Fitting an antibody Fv to the thioesterase YigI

A surface that mixes exposed hydrocarbon with charged side chains poses a double problem: a binder must cover the nonpolar groups while replacing the water it strips from the polar ones. This site on YigI, a medium/long-chain acyl-CoA thioesterase from Alphaproteobacteria, presented such a mixture, with leucine and valine on its strands and lysine, histidine and acidic residues in the neighboring loops.

Target sequence: MSLVKHEKLSPFVEFLGVEIVHQGDDRVATLLPPQTVLQNRKGDIHGGVLATLLDTTLGMAARGGMEEQAASSTLSLTVNYLSPARGELLCNARCVRRGRSIRFVEGQVTDNRGEVVATAIATFKVFATNNKSADRPRSGLVE

Starting design: VH: QVQLVQSGAEVRKPGASVKVSCKASGDSYIRYAYSWVRQAPGQGLEWMGSILPFFGIKAYAQKFQGRVTITADESTSTAYMELSSLRSEDTAIYYCARAELSSLAMDSWGKGTLVTVSS VL: DIQMTQSPSTLSASIGDRVTITCRASEGIKDRLAWYQQKPGKAPKLLIYKASSLQSGAPSRFSGSGSGTDFTLTISSLQPDDFATYYCQQSDSYPYTFGGGTKLEIK

In silico complex, binder last:
Amino acid sequence: MSLVKHEKLSPFVEFLGVEIVHQGDDRVATLLPPQTVLQNRKGDIHGGVLATLLDTTLGMAARGGMEEQAASSTLSLTVNYLSPARGELLCNARCVRRGRSIRFVEGQVTDNRGEVVATAIATFKVFATNNKSADRPRSGLVE
Amino acid sequence: QVQLVQSGAEVRKPGASVKVSCKASGDSYIRYAYSWVRQAPGQGLEWMGSILPFFGIKAYAQKFQGRVTITADESTSTAYMELSSLRSEDTAIYYCARAELSSLAMDSWGKGTLVTVSS
Amino acid sequence: DIQMTQSPSTLSASIGDRVTITCRASEGIKDRLAWYQQKPGKAPKLLIYKASSLQSGAPSRFSGSGSGTDFTLTISSLQPDDFATYYCQQSDSYPYTFGGGTKLEIK
Repeated sequence: MSLVKHEKLSPFVEFLGVEIVHQGDDRVATLLPPQTVLQNRKGDIHGGVLATLLDTTLGMAARGGMEEQAASSTLSLTVNYLSPARGELLCNARCVRRGRSIRFVEGQVTDNRGEVVATAIATFKVFATNNKSADRPRSGLVE
Repeated sequence: QVQLVQSGAEVRKPGASVKVSCKASGDSYIRYAYSWVRQAPGQGLEWMGSILPFFGIKAYAQKFQGRVTITADESTSTAYMELSSLRSEDTAIYYCARAELSSLAMDSWGKGTLVTVSS
Repeated sequence: DIQMTQSPSTLSASIGDRVTITCRASEGIKDRLAWYQQKPGKAPKLLIYKASSLQSGAPSRFSGSGSGTDFTLTISSLQPDDFATYYCQQSDSYPYTFGGGTKLEIK
């Protein structure tokens, strides 16, 4: 088993306050602490926040087992909003199919009442980006 | 408020297996990580692995991969750690501990289970 | 694996002293660090989580600081009850490694 360092989150995801609980080869779990700024006046968390949490978590699962520098792009994300979400959110995702360049992932969000408030399926294009600096010289390297 | 009650001391010969239990008393079982940490005599603390029952996720230190199995029984609020192919170096106190998911800091610890491996 | 280097390994101090113990990670771990106290024959006890947050029930004379790679546990005025070994632990990447410990001896 290859141990994976918890990855660095993008600025927007960090702004939302998403935290990584577990990142492994095929499963990822994240947590979003309760924050008033993310709620409507009834205390329900905005659906866009749920979608962002899912997109981030599913994307990490899509890159599971790949090298630290791997990248991905969301091709599709379908979210089913099952009920109003409240409080601390827990999200988990699993890569269900590993194509050569396309990854199929699924996940769900559970709120502080233990209710599944959203589910998602998604596809991601993955890139082995070890070629990010292949053109650059390393001590005496070309180009 | 939560108590982690571990099974009693064990003696084993090299090559055998041992299974240690850890029962959580109190309510909040499902939203925590449960970890196994060992301490050989006179030595420091070593994380072995964790189980996250809510997610059905297990993680193991690579050093123990293939020898350690961590399981949980939600109906009894009990976690288990089984270590196989025991060696004399596995003589240690084995602790279970509970951590909140947001910090992964172990805020509750069992009293430990001494496992002695000797010929 | 992320190495956690604690110093000093042993520290002698007098009651009333201000004591600092350091912990350095071999890679950045953000604030994902905890401090534990362990007395002989006992299980470890959590003092500090997320680098600087005091655990409920821990004495207020304990404080933690740092982020990234360099972290400090401070005891503002040493008490007899503080004789123990102190461990840091990171939870940023598996395996969740502990430091080697600092044994605090009271003169």

All structures and binding outcomes here were predicted by computation, not measured. Residues are numbered sequentially along each chain, without an antibody numbering scheme. Binder residues are labeled heavy or light, and all others belong to the target. Each mutant was compared with the working design, the best up to that point.

1. Glycine was put in place of heavy Ala59, a CDR-H2 residue with no consistent target contact. Predicted binding was far weaker. The glycine grazed target Met1 and Leu3, and hydrogen bonds from heavy Gly56 to target Arg27 and light Arg32 to target His6 disappeared. Added backbone freedom may have unsettled the region.

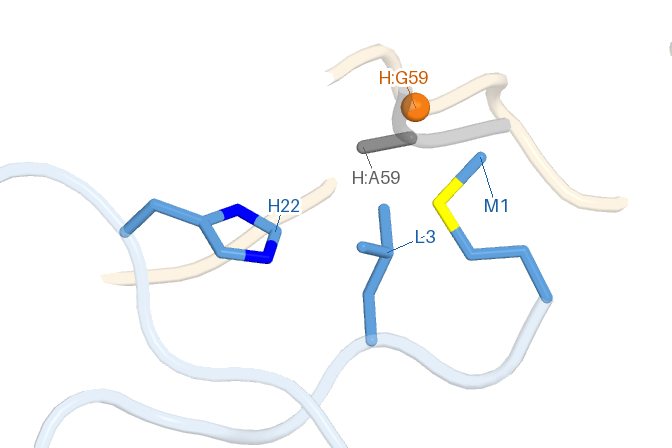
Glycine in place of heavy Ala59 near target Met1, Leu3 and His22, with old side chains gray, new ones orange and target residues blue. These views use one predicted model apiece and draw its polar contacts as dashes; the description keeps to bonds found in a majority of the models.

2. CDR-L3 received serine in place of light Asp92, tyrosine in place of light Ser93 and tryptophan in place of light Tyr94. The originals contacted target His6, Lys5, and Leu3 and His22, respectively. The mutant ranked worse. Both new rings found contacts, but the backbone-to-backbone bond with target His6 and the hydrogen bond to His22 vanished, suggesting that bulk could not replace polar pairing.

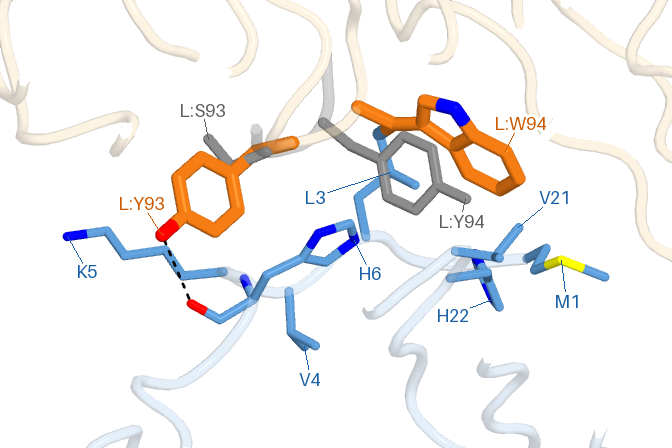
Tryptophan in place of light Tyr94 and tyrosine in place of light Ser93, near target Leu3, Lys5, His6 and His22.

3. Histidine went in place of heavy Phe54, which lay in CDR-H2 against target Leu90 and Thr110. Predicted affinity rose, and this became the working design. Histidine kept the same partners, so contacts alone did not explain the gain. A smaller, more polar ring may suit this partly polar spot.

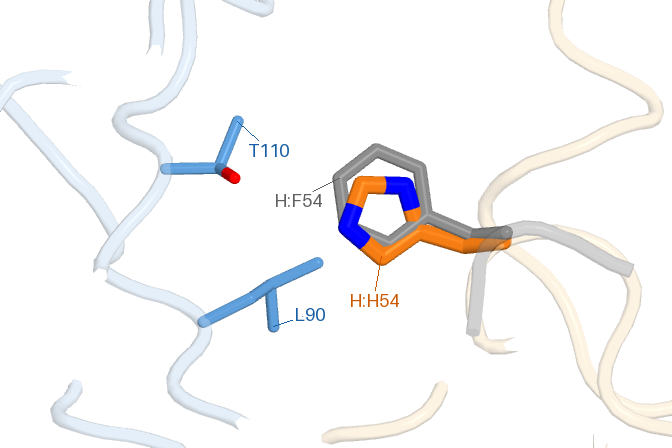
Histidine in place of heavy Phe54, near target Leu90 and Thr110.

4. Glutamine was tried in place of light Lys30, which brushed target Glu7 and Glu14 from CDR-L1. The modelled interface improved, and the mutation was kept. Glutamine rested against target Lys8, while light Gly28 and light Arg32 gained hydrogen bonds to the same loop. Removing a positive charge probably eased the approach to its lysines.

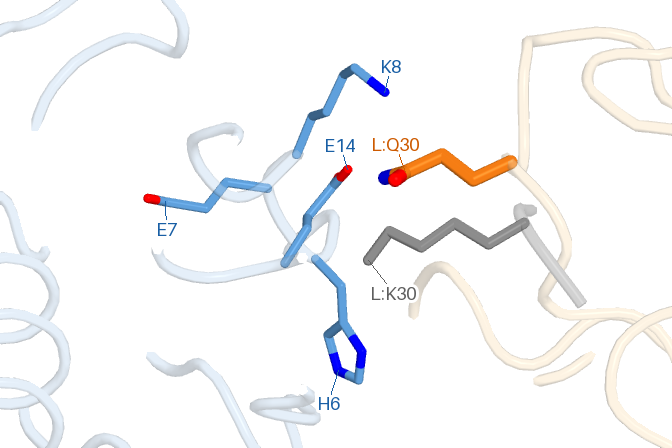
Glutamine in place of light Lys30, near target Glu7, Lys8 and Glu14.

5. This mutant combined tyrosine in place of heavy Phe55, isoleucine in place of heavy Leu101 (CDR-H3) and asparagine in place of light Asp92. The phenylalanine had covered target Ala29, Leu90 and Asn92, the leucine met Val21 and Leu90, and the aspartate paired with Lys5. Predicted binding was reduced. Tyrosine hydrogen-bonded to target Thr110 but left Ala29 and Asn92, heavy His54 lost its contacts, and the salt bridge disappeared. The added hydroxyl may have displaced CDR-H2, though its effect was not isolated.

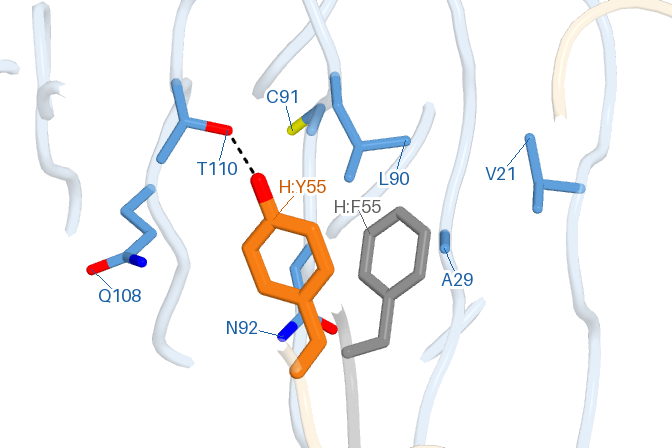
Tyrosine in place of heavy Phe55, near target Ala29, Leu90, Asn92 and Thr110.

6. Tyrosine in place of heavy Phe55 was now joined by isoleucine in place of heavy Leu52, which skimmed target Val21 and His22, and phenylalanine in place of light Ser93, which touched target Lys5. Predicted affinity fell sharply. The new phenylalanine reached target Val4, but tyrosine again traded Ala29 for Thr110 and heavy His54 again disengaged. That repetition cast suspicion on the tyrosine without proving it responsible.

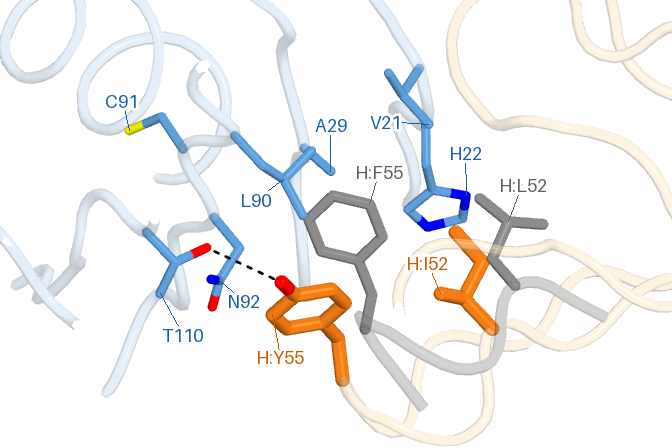
Tyrosine in place of heavy Phe55 and isoleucine in place of heavy Leu52, near target Val21, Ala29, Leu90 and Thr110.

7. Alanine went in place of heavy Ser102, serine in place of light Arg32 and glycine in place of light Tyr94. Their respective target partners had been Leu31, the backbone of His6 and Glu7, and His22. The modelled interface deteriorated greatly. Alanine preserved its contact, but serine had no steady partner and glycine lost target His22, so the light-chain truncations were the likelier causes.

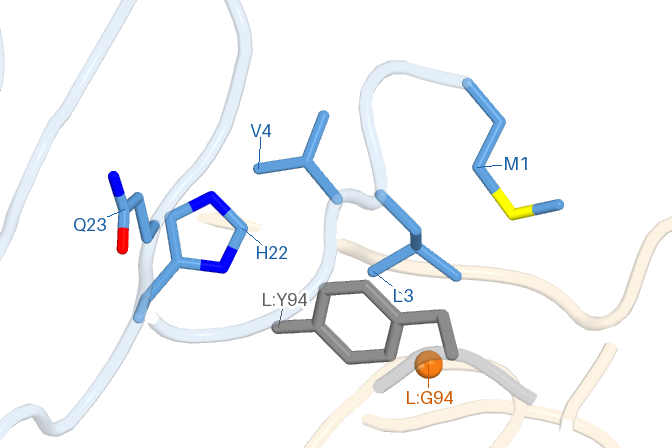
Glycine in place of light Tyr94, near target Leu3, Val4 and His22.

8. The mutations were lysine in place of heavy Tyr29, which had no steady partner, glutamine in place of heavy His54, which met target Leu90 and Thr110, and aspartate in place of light Ser93, beside target Lys5. The mutant ranked far worse. Aspartate bonded to that lysine's backbone, but glutamine held neither of histidine's contacts. Losing the ring plausibly contributed.

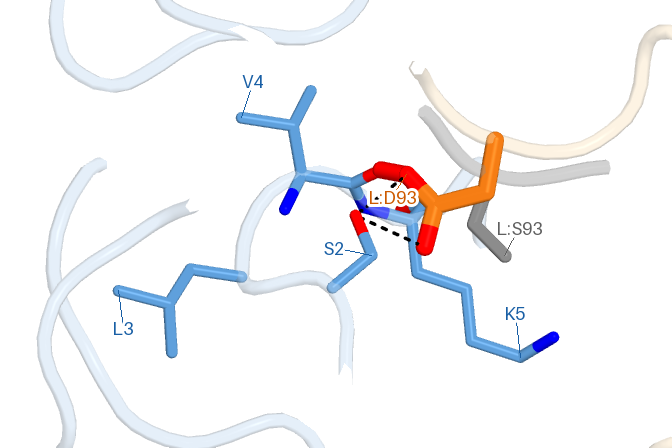
Aspartate in place of light Ser93, near target Leu3, Val4 and Lys5.

9. Methionine was introduced in place of light Arg32, a hydrogen-bond donor to the backbone of target His6 and Glu7. Predicted binding was weaker. Methionine made no lasting contact, and light Asp92 lost its salt bridge to target Lys5. The exposed backbone apparently called for a donor, which methionine's side chain lacks.

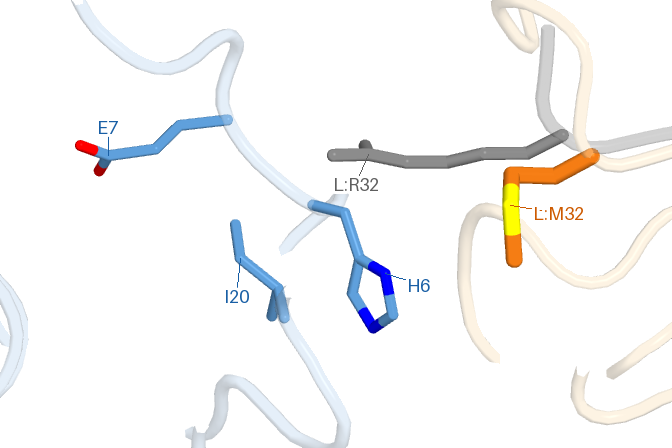
Methionine in place of light Arg32, near target His6, Glu7 and Ile20.

10. This mutant carried glutamate in place of heavy Tyr29, lysine in place of heavy Arg31 and aspartate in place of light Glu27. Only the arginine, in CDR-H1, had been firmly engaged, forming a salt bridge with target Glu88, bonding to the backbone of Glu88 and Asp111, and leaning on Leu90. Predicted affinity fell. Lysine merely grazed target Leu90 and Asn112, suggesting that charge alone could not replace arginine's branched array of donors.

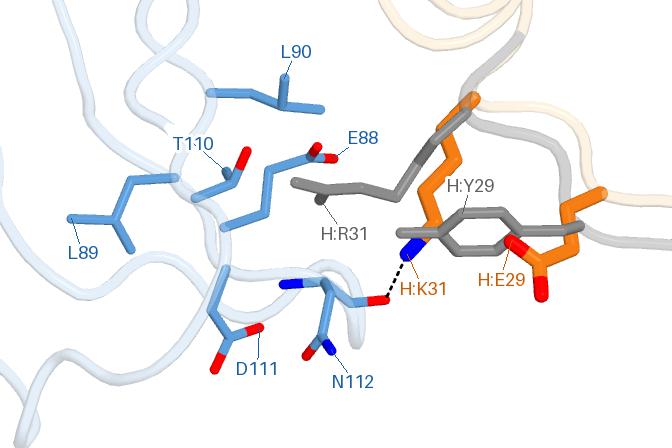
Lysine in place of heavy Arg31 and glutamate in place of heavy Tyr29, near target Glu88, Leu90 and Asp111.

11. Lysine was put in place of light Arg32, asparagine in place of light Asp92 and alanine in place of light Ser93, all facing the target stretch from Lys5 to Glu7. Predicted binding was stronger, and all three were carried forward. Lysine hydrogen-bonded to target His6, asparagine kept the backbone bond to it while giving up the Lys5 salt bridge, and alanine touched Leu3 as well as Lys5. Light Gln30 also bonded to the target His6 backbone. Together they may have fitted this loop more closely.

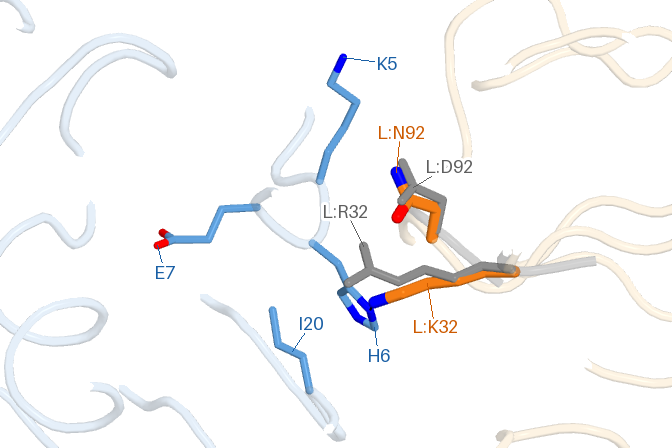
Asparagine in place of light Asp92 and lysine in place of light Arg32, near target Lys5, His6 and Glu7.

12. Proline was tried in place of light Tyr94, which rested on target His22 and hydrogen-bonded to it. Predicted binding was greatly reduced. Proline touched only target Leu3, and heavy Leu104 lost contact with target Val21. Removal of the phenol was a likely cause, perhaps compounded by proline's constrained backbone.

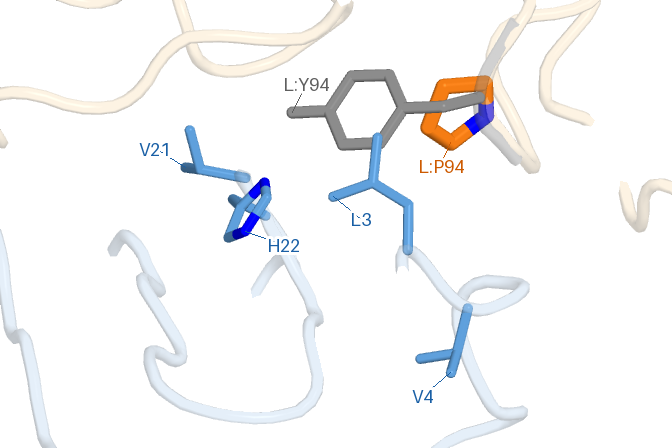
Proline in place of light Tyr94, near target Leu3, Val21 and His22.

13. Aspartate returned in place of light Asn92, whose backbone paired with that of target His6. Predicted binding was essentially unchanged, and asparagine stayed. The backbone bond persisted and contact with target Lys5 resumed. The gain in mutant 11 therefore probably came from one or both of its other mutations.

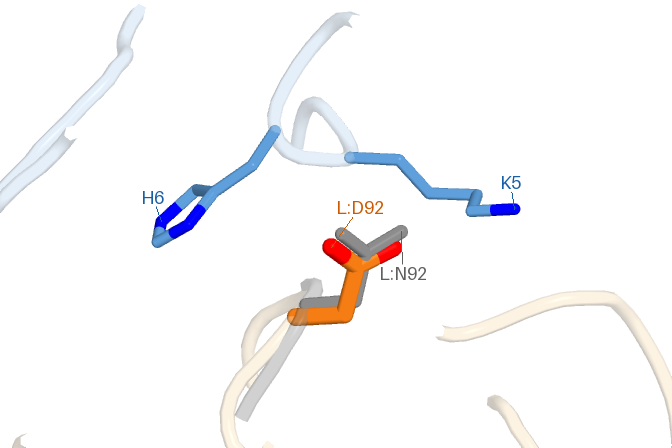
Aspartate in place of light Asn92, near target Lys5 and His6.

14. Leucine went in place of light Ser91, which scarcely reached target His6 from CDR-L3. The mutant ranked about the same and was not adopted. Leucine was equally marginal, so its extra hydrocarbon presumably buried little target surface.

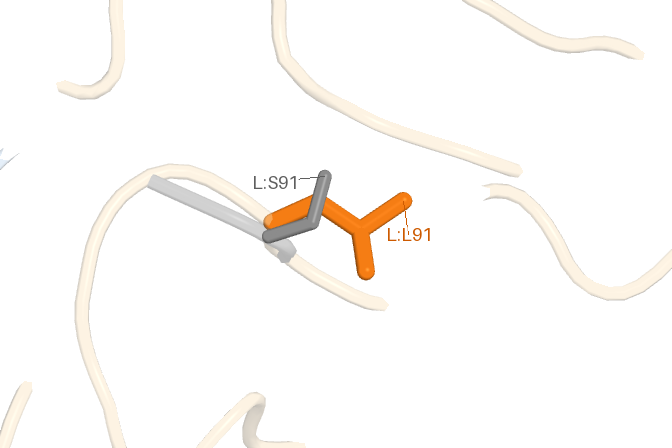
Leucine in place of light Ser91, with no target residue close enough to draw.

15. Tyrosine in place of heavy Leu101 came with histidine in place of heavy Ser102 and glutamate in place of light Asn92. The originals met target Val21 and Leu90, Leu31, and His6, respectively. The modelled interface deteriorated. Tyrosine kept its partners and glutamate added contacts, but histidine exchanged target Leu31 for Glu19, and light Gln30 lost target Lys8. Larger side chains may have shifted the fit, though none could be blamed individually.

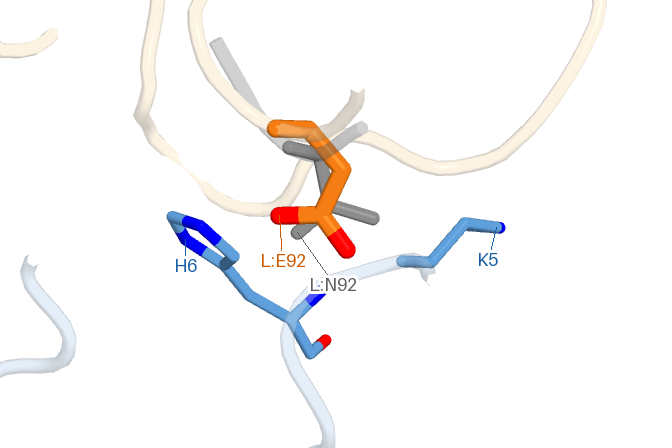
Glutamate in place of light Asn92, near target Lys5 and His6.

16. Asparagine was introduced in place of light Gly28, a CDR-L1 residue in glancing contact with target Lys5. Predicted affinity held roughly level, and glycine was retained. Asparagine found no steady partner, consistent with a peripheral position.

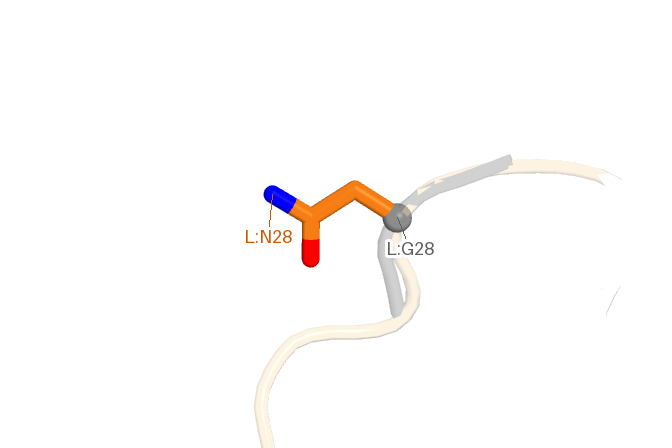
Asparagine in place of light Gly28, with no target residue close enough to draw.

17. Aspartate was tried in place of light Ser91, at the fringe of target His6. Predicted binding was about unchanged, leaving the working design as it stood. Like leucine, aspartate hardly met the target, which probably explains the tolerance of such different chemistries.

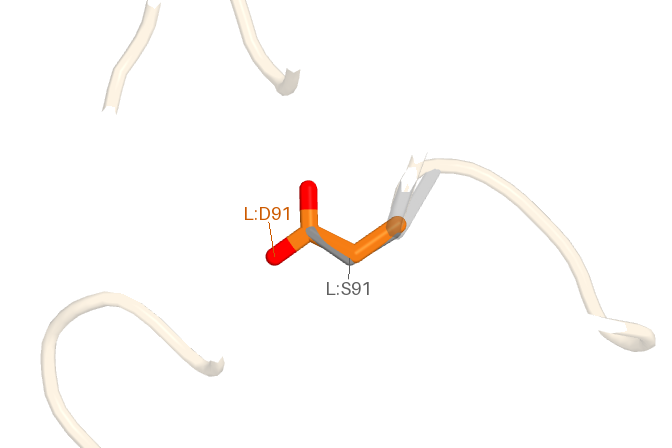
Aspartate in place of light Ser91, with no target residue close enough to draw.

The best design was mutant 11, which ranked far better than the start and had a confidently predicted interface. It had accumulated heavy His54 and light Gln30, Lys32, Asn92 and Ala93.

Final design: VH: QVQLVQSGAEVRKPGASVKVSCKASGDSYIRYAYSWVRQAPGQGLEWMGSILPHFGIKAYAQKFQGRVTITADESTSTAYMELSSLRSEDTAIYYCARAELSSLAMDSWGKGTLVTVSS VL: DIQMTQSPSTLSASIGDRVTITCRASEGIQDKLAWYQQKPGKAPKLLIYKASSLQSGAPSRFSGSGSGTDFTLTISSLQPDDFATYYCQQSNAYPYTFGGGTKLEIK

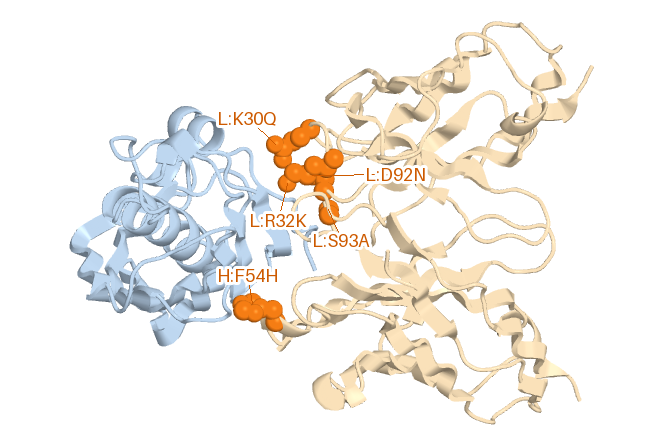
The final complex, with the target pale blue, the binder pale orange and side chains differing from the start as orange spheres.

On the target's strands, the predictions favored compact, largely nonpolar coverage: heavy Phe55 over target Ala29, Leu90 and Asn92, heavy Leu101 over target Val21 and Leu90, and a small residue at heavy 102 beside target Leu31. They also favored heavy Arg31 against target Glu88 and the nearby backbone. These preferences rested on combined mutations, whereas the advantage of histidine over phenylalanine at heavy 54 was isolated.

On the light chain, the predictions favored neutral glutamine at 30 beside target Lys8, a long, positively charged donor at light 32 for target His6, and tyrosine at light 94 for target His22. Light 92 worked through its backbone and accepted asparagine or aspartate, the better designs kept light 93 small, and light 28 and 91 tolerated the changes tried. The predictions argued against glycine at heavy 59, methionine at light 32 and proline at light 94 and, less directly, against a hydroxyl on heavy Phe55, loss of the ring at heavy 54 and added bulk in CDR-H3.